Shaping a minibinder against a ribosomal subunit interface protein

How do you grip a surface where greasy side chains lie among charged ones? This site on the ribosomal subunit interface protein from Candidatus Komeilibacteria combines a helical stretch rich in leucine, phenylalanine and arginine with neighboring strands and loops. A binder has to cover the nonpolar parts while leaving the polar groups either water or a partner.

The target sequence is: MEYQVYSKNVFVTDSLSEYLRMKMAHIDKLSVNPIACRVDVSRDAHHRKGEVFRIEINMTVPNRLLRIVEVQSDMRAAIDIATDKLLEQLKKYKSKAIDLRRGFSRLFKRQRRNSR

The starting minibinder, 76 residues long, is: SAEERFRELLDEYEAAADEAERGVHSPDAARVNGRAYARYLETSEYLTAHPELAGMVERFSRLFDRQHRLFAEALQ

The predicted pose of the binder on its target:
């Protein structure tokens, strides 16, 4: 899956990029069809400690725009939580799409019986 | 344009959903919901082919959620 990473006040090391890629790989296994995915990482410029690391993931699949925002005291923790939430939202999206396909099948079969 | 065609697809999907809602417990429920499902598939395929429309999916998302509810109701 392709996505673009943007940063503000934080240096995205190769190690951090690889960590993000590893976590996002779980989403590839869902076989969703993402149209676009943008990841924004940032650090609060006005505080040295605390929950200063922010990640925002904006992913579009054909009939859903998914936006996750997390703020944590550690960037890897922010990535973990954000990607876990994205995965859960995508599972719900996929489940609803499967329900629709199966519901159509069931209605079509019922119609054939009832029309006789 | 791609944007204009997408709006036409959404108009057709909404019209099919309107018809499905009017007939949710009628003998025609499978036919009208099947038409709405076909519009869902057609619209989904169009977006896959036109990623520049990624910022414009809110209406499609609302229609998808509506159709999901209509199918659930029709199966009861």
């Amino acid at each position: 899956m392709e996505y673009q990473v943007y940063s503000k006040n934080v240096f995205v090391t190769d190690s951090l990029s690889e960590y993000l890629r590893m976590k996002m790989a779980h989403i590839d296994k869902l076989s969703v069809n993402p149209i676009a995915c943008r990841v924004d990482v940032s650090r609060d410029a006005h505080h040295r400690k605390g929950e200063v690391f922010r990640i925002e993931i904006n992913m579009t699949v054909p009939n859903r725009l998914l936006r996750i925002v997390e703020v944590q005291s550690d960037m890897r923790a922010a990535i973990d939580i954000a990607t876990d939430k994205l995965l859960e939202q995508l599972k719900k999206y996929k489940s609803k799409a499967i329900d629709l396909r199966r519901g159509f099948s069931r209605l079509f079969k019922r119609q054939r019986r009832n029309s006789r | 344009s791609a944007e204009e065609r997408f709006r036409e697809l959404l108009d057709e999907y909404e019209a099919a959903a309107d018809e499905a809602e009017r007939g949710v417990h009628s003998p025609d429920a499978a036919r009208v919901n099947g038409r709405a499902y076909a519009r869902y598939l057609e619209t989904s395929e169009y977006l896959t082919a036109h990623p520049e429309l990624a910022g414009m999916v809110e209406r499609f998302s609302r229609l998808f959620d509506r159709q999901h509810r209509l199918f659930a109701e029709a199966l009861q």

Every structure and every effect on binding described here comes from computation, with nothing measured.

The binder meets the target mainly through its second and third helices. Each candidate carries one edit to the parent sequence, meaning the best binder design so far.

What happens with His68→Tyr, in the binder's third helix? Predicted binding stays about the same, so the edit is not kept. Histidine rests against target Lys96, while tyrosine holds that contact and also reaches target Asp99 with a hydrogen bond. Meanwhile, binder Phe64 loses touch with target Ala97. An extra hydrogen bond does not guarantee a net gain.

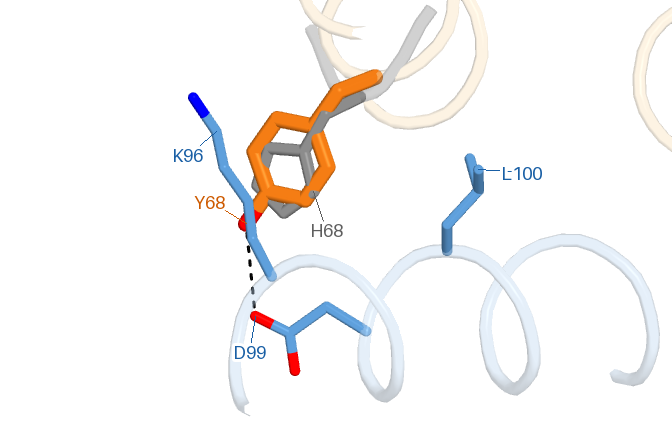
His68→Tyr is shown with the old side chain in gray, the new one in orange, and target Lys96, Asp99 and Leu100 in blue. The close-ups each come from a single predicted structure, whose polar contacts are dashed; only those that persist from model to model count as bonds in the text.

How does Tyr37→Arg fare in the second helix? It is predicted to diminish binding. Tyrosine lies against target Leu100, Arg101 and Phe104. Arginine still touches the first two and hydrogen bonds to their backbone, but gives up Phe104. That aromatic contact may be worth more than the new bonds and the contacts picked up by binder His68 and Phe71.

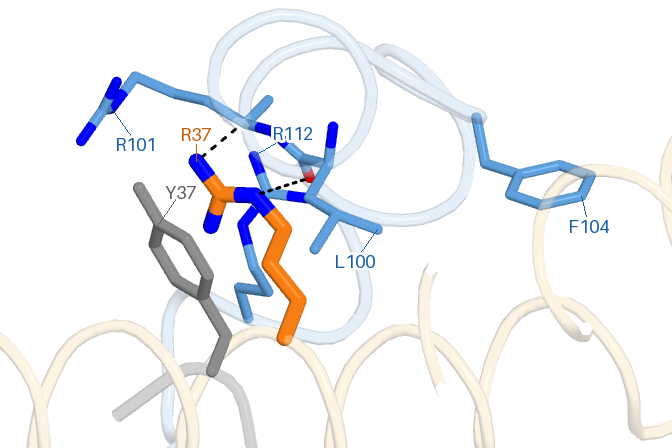
Tyr37→Arg is shown with target Leu100, Arg101, Phe104 and Arg112.

What does Gln67→Met do in the third helix? This edit is also predicted to diminish binding. Both side chains sit against target Leu100, and nonpolar methionine might seem the more natural partner for a leucine. The contacts do not explain the loss.

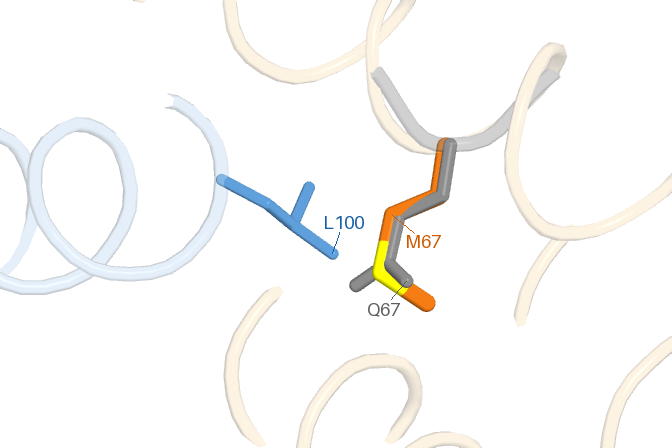
Gln67→Met appears beside target Leu100.

What follows from Ala30→Asn in the second helix? The prediction is diminished binding. Alanine fits against target Leu107 and Gln111, whereas asparagine retains only Leu107. Binder Ala74 also loses its contact with target Leu107 and its backbone hydrogen bond to target Arg110. The larger, polar side chain probably unsettles a close fit shared by both helices.

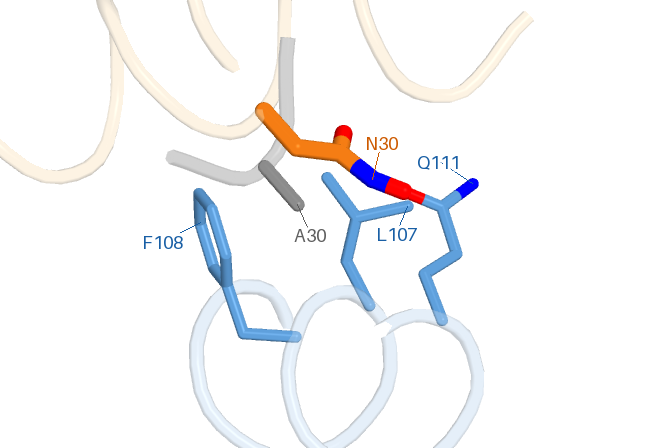
Ala30→Asn is drawn with target Leu107, Phe108 and Gln111.

How does the interface respond to Tyr40→Arg, further along the second helix? Binding is predicted to change little, and the parent sequence stays. Arginine preserves tyrosine's contact with target Leu100 and adds a hydrogen bond to target Asn63, while binder Phe64 picks up target Tyr93. The hydrocarbon stem of arginine can apparently stand in for the ring here.

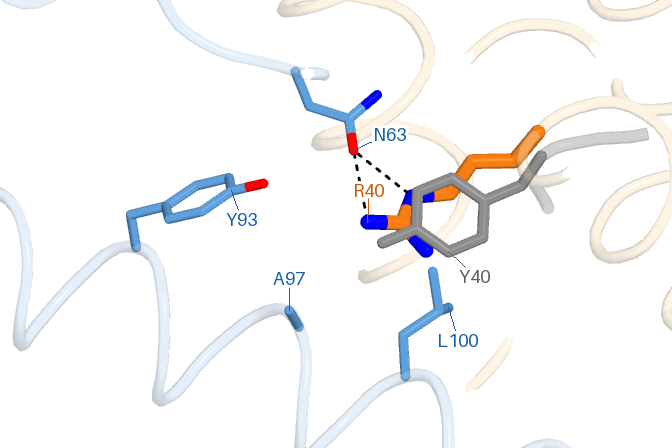
Tyr40→Arg is shown among target Asn63, Tyr93, Ala97 and Leu100.

What about Ser61→Tyr in the third helix? It is predicted to diminish binding sharply. Serine hydrogen bonds to target Arg64 and to the backbone of target Asn63. Tyrosine still bonds to Arg64 and leans on it, but its backbone partner becomes target Leu65. Binder Val57 parts from target Thr60 and Arg64, and binder Phe64 from target Asn63. Both side chains offer a hydroxyl, but carrying it on a bulky ring seems to force the binder out of position.

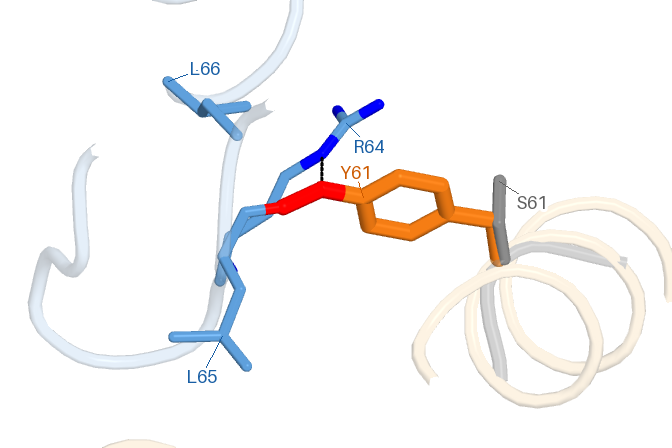
Ser61→Tyr is shown with target Arg64, Leu65 and Leu66, with the old binder overlaid on the new pose.

Where does Leu47→Met, in the second helix, lead? This edit is predicted to boost binding, and the candidate becomes the parent sequence. Leucine touches Pro62 in a target loop, whereas methionine touches Ile35 on a target strand. Its unbranched, flexible chain plausibly reaches a nonpolar partner that branched leucine cannot.

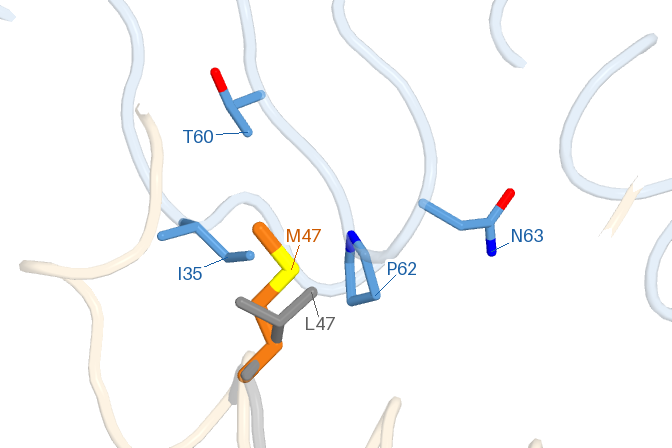
Leu47→Met appears with target Ile35, Thr60, Pro62 and Asn63.

With Met47 in the binder, what does Asp65→Gln do in the third helix? It leaves predicted binding essentially unchanged and is not carried forward. Aspartate forms salt bridges with target Arg64 and Lys96, while glutamine finds no lasting partner. Binder Ser61 also loses its bond to target Arg64, and binder His68 gains contact with target Leu100. The salt bridges may contribute little overall, as often happens when water competes for the charges.

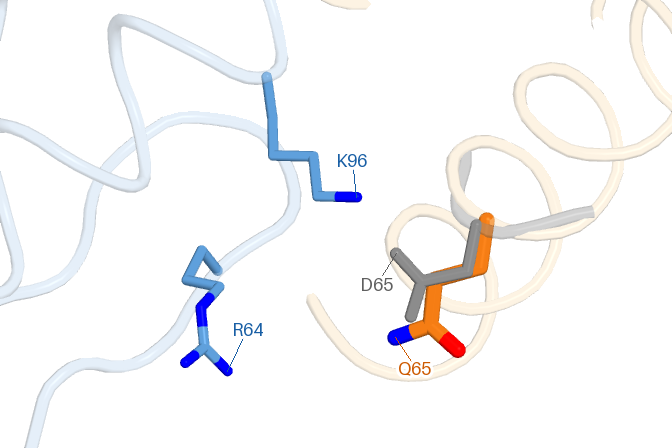
Asp65→Gln is drawn with target Arg64 and Lys96.

What is the effect of Phe60→Tyr in the third helix? The added hydroxyl is predicted to diminish binding. Either ring lies against target Pro62 and Asn63, so the contacts offer no explanation. One possibility is that the hydroxyl sheds water without gaining a hydrogen bond in return.

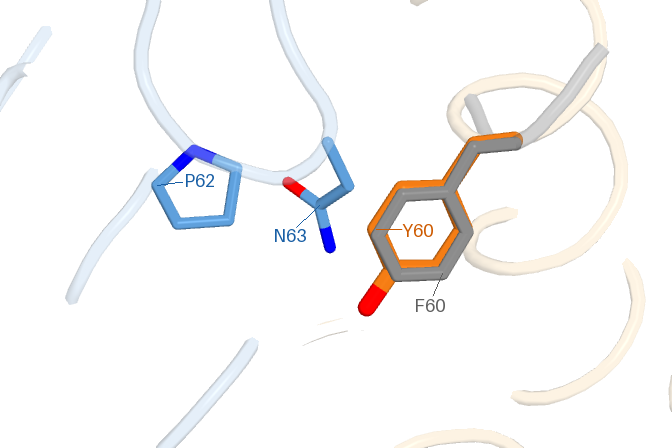
Phe60→Tyr is shown beside target Pro62 and Asn63.

How does Gln67→Arg turn out in the same helix? Diminished binding is predicted. Glutamine rests on target Leu100, which arginine only grazes. Binder Ala30 and Ala74 lose target Leu107, and binder Tyr37 loses target Phe104. New links from binder Ala29 to target Leu107 and from binder His68 to target Asp99 apparently fail to compensate. Since methionine also falls short, glutamine may offer a suitable mix of size and neutral polarity.

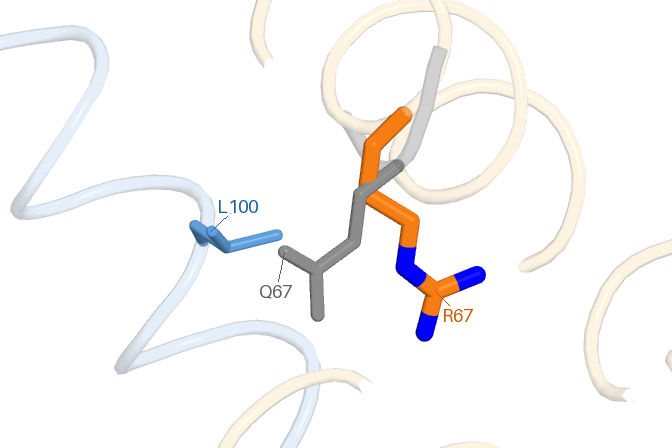
Gln67→Arg appears with target Leu100.

What comes of Tyr40→Pro in the second helix? It is predicted to diminish binding greatly. Tyrosine contacts target Leu100, but the proline candidate cannot be placed reliably on the target, so its contacts are unknown. Proline lacks the backbone hydrogen that a helix needs for its internal bonding. Because arginine is tolerated here, a disrupted helix is a likelier cause than the missing ring.

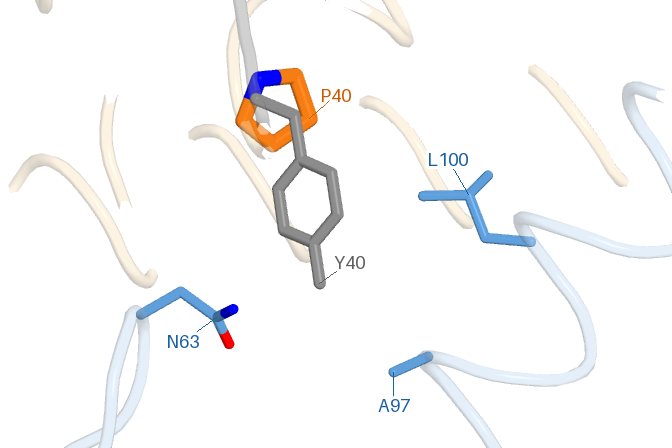
Tyr40→Pro is drawn with target Asn63, Ala97 and Leu100.

What does a charge reversal, Asp65→Arg, do in the third helix? Predicted binding holds roughly steady, and the parent sequence keeps aspartate. The salt bridges to target Arg64 and Lys96 vanish, and arginine makes no stable contact. Binder Ser61 again loses its bond to target Arg64, while binder His68 touches target Leu100 and bonds to the backbone of target Lys96. Negative, neutral and positive side chains all fare alike, suggesting that charge matters little here.

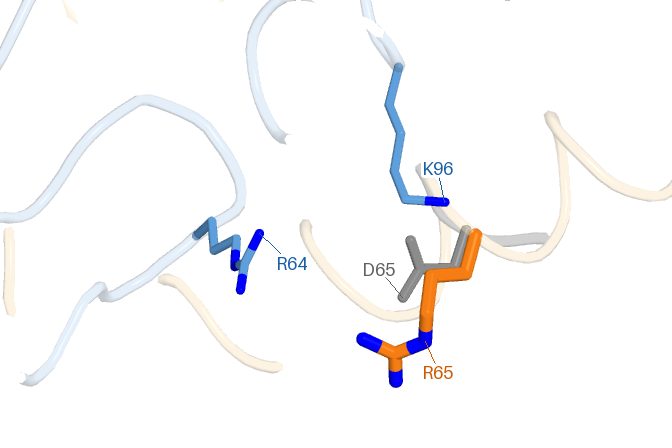
Asp65→Arg is shown with target Arg64 and Lys96.

What happens next door with Phe64→Leu? This edit is predicted to diminish binding. Phenylalanine spans target Asn63, Lys96 and Leu100, linking a loop to the helix, while leucine no longer reaches Lys96. Binder Ser61 and Asp65 both lose their links to target Arg64, although binder Val57 gains target Leu65. Since the edits at position 65 shed those same links at little cost, the smaller side chain's reduced coverage is the likelier cause.

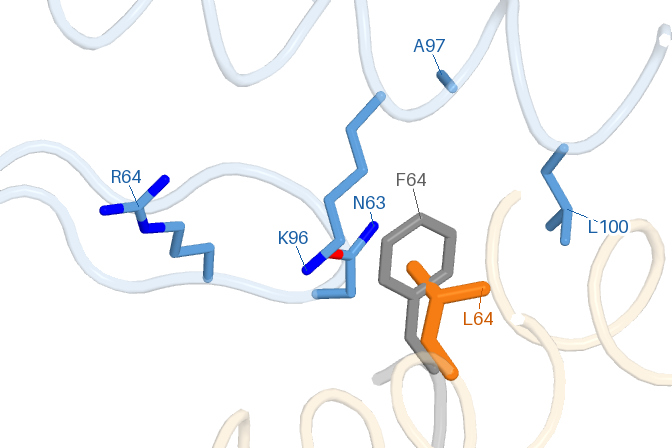
Phe64→Leu is drawn with target Asn63, Arg64, Lys96, Ala97 and Leu100.

How does Ala54→Leu fare in the loop between the two helices? The prediction is that it diminishes binding. In the parent sequence, alanine touches only target Thr60. Leucine adds target Ile35 and Ala36, and binder His68 gains a hydrogen bond to target Asp99. These gains do not account for the result, though leucine might crowd binder Met47, which also uses target Ile35.

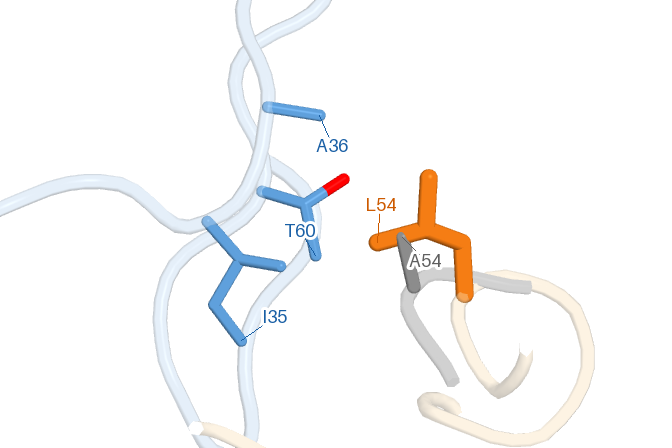
Ala54→Leu appears with target Ile35, Ala36 and Thr60.

What does Ala29→Arg bring to the second helix? Predicted binding is about the same, and the edit is dropped. Alanine just brushes target Leu107. Arginine settles against it, but also brings a positive charge near target Arg110, whose hydrogen bond to the backbone of binder Ala74 is lost. Closer packing and charge repulsion may roughly cancel.

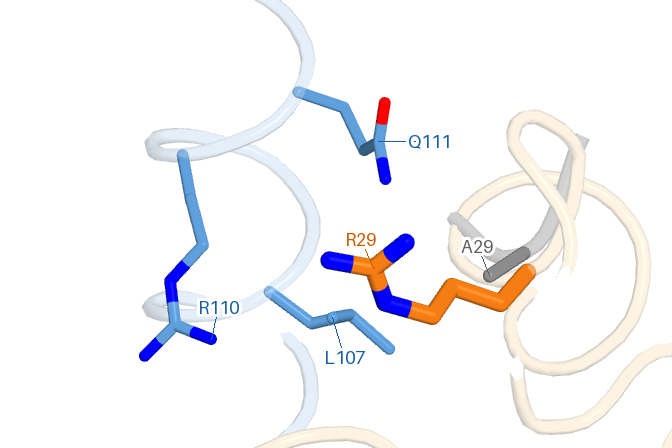
Ala29→Arg is shown with target Leu107, Arg110 and Gln111.

What does His68→Tyr do in the third helix now that the binder carries Met47? It is predicted to boost binding, and the candidate becomes the parent sequence. As before, tyrosine keeps histidine's contact with target Lys96 while touching and hydrogen bonding to target Asp99, which plausibly supplies the gain. This time binder Asp65 loses its seemingly dispensable salt bridge to target Lys96. Tyrosine's own contacts do not explain why the edit was neutral alongside Leu47, but an edit's value can depend on the rest of the sequence.

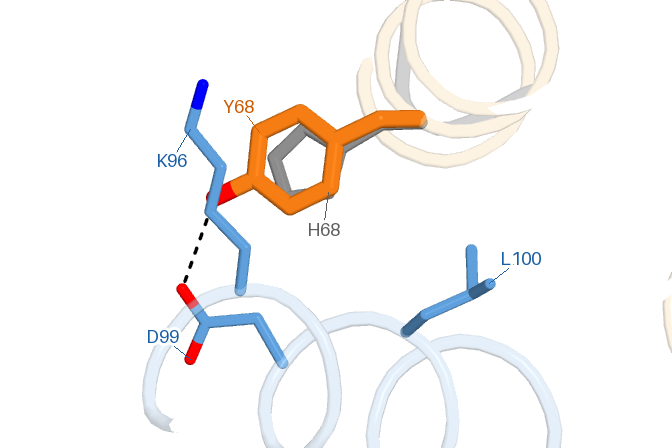
His68→Tyr is drawn with target Lys96, Asp99 and Leu100.

The best design overall carries Leu47→Met and His68→Tyr. Together they are predicted to boost binding greatly over the starting minibinder, and the interface is modelled with confidence.

The final sequence is: SAEERFRELLDEYEAAADEAERGVHSPDAARVNGRAYARYLETSEYMTAHPELAGMVERFSRLFDRQYRLFAEALQ

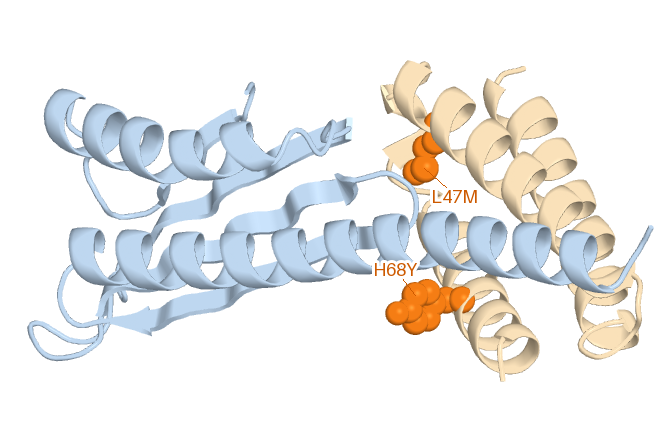
The whole final complex is shown with the target in pale blue, the binder in pale orange, and binder Met47 and Tyr68 as orange spheres.

So what does this target want from a binder? The predictions favor aromatic cover along the target helix, with binder Tyr37 and Phe71 on target Leu100 and Phe104, binder Phe64 spanning target Asn63, Lys96 and Leu100, and binder Tyr68 reaching target Asp99. Around target Leu107, they favor a small Ala30 alongside binder Asn33, Ala74 and Leu75. By the strands and loops, they favor flexible Met47 against target Ile35, plain Phe60 against target Pro62, a compact Ala54, and a short Ser61 bonding to the backbone of target Asn63. Binder position 67 does best with neutral, polar glutamine, whereas position 65 accepts either charge and positions 29 and 40 tolerate arginine. The predictions argue against giving up the rings at binder positions 37 and 64, enlarging 30 or 54, or adding a hydroxyl at 60, and most strongly against a bulky ring at 61 or a proline at 40.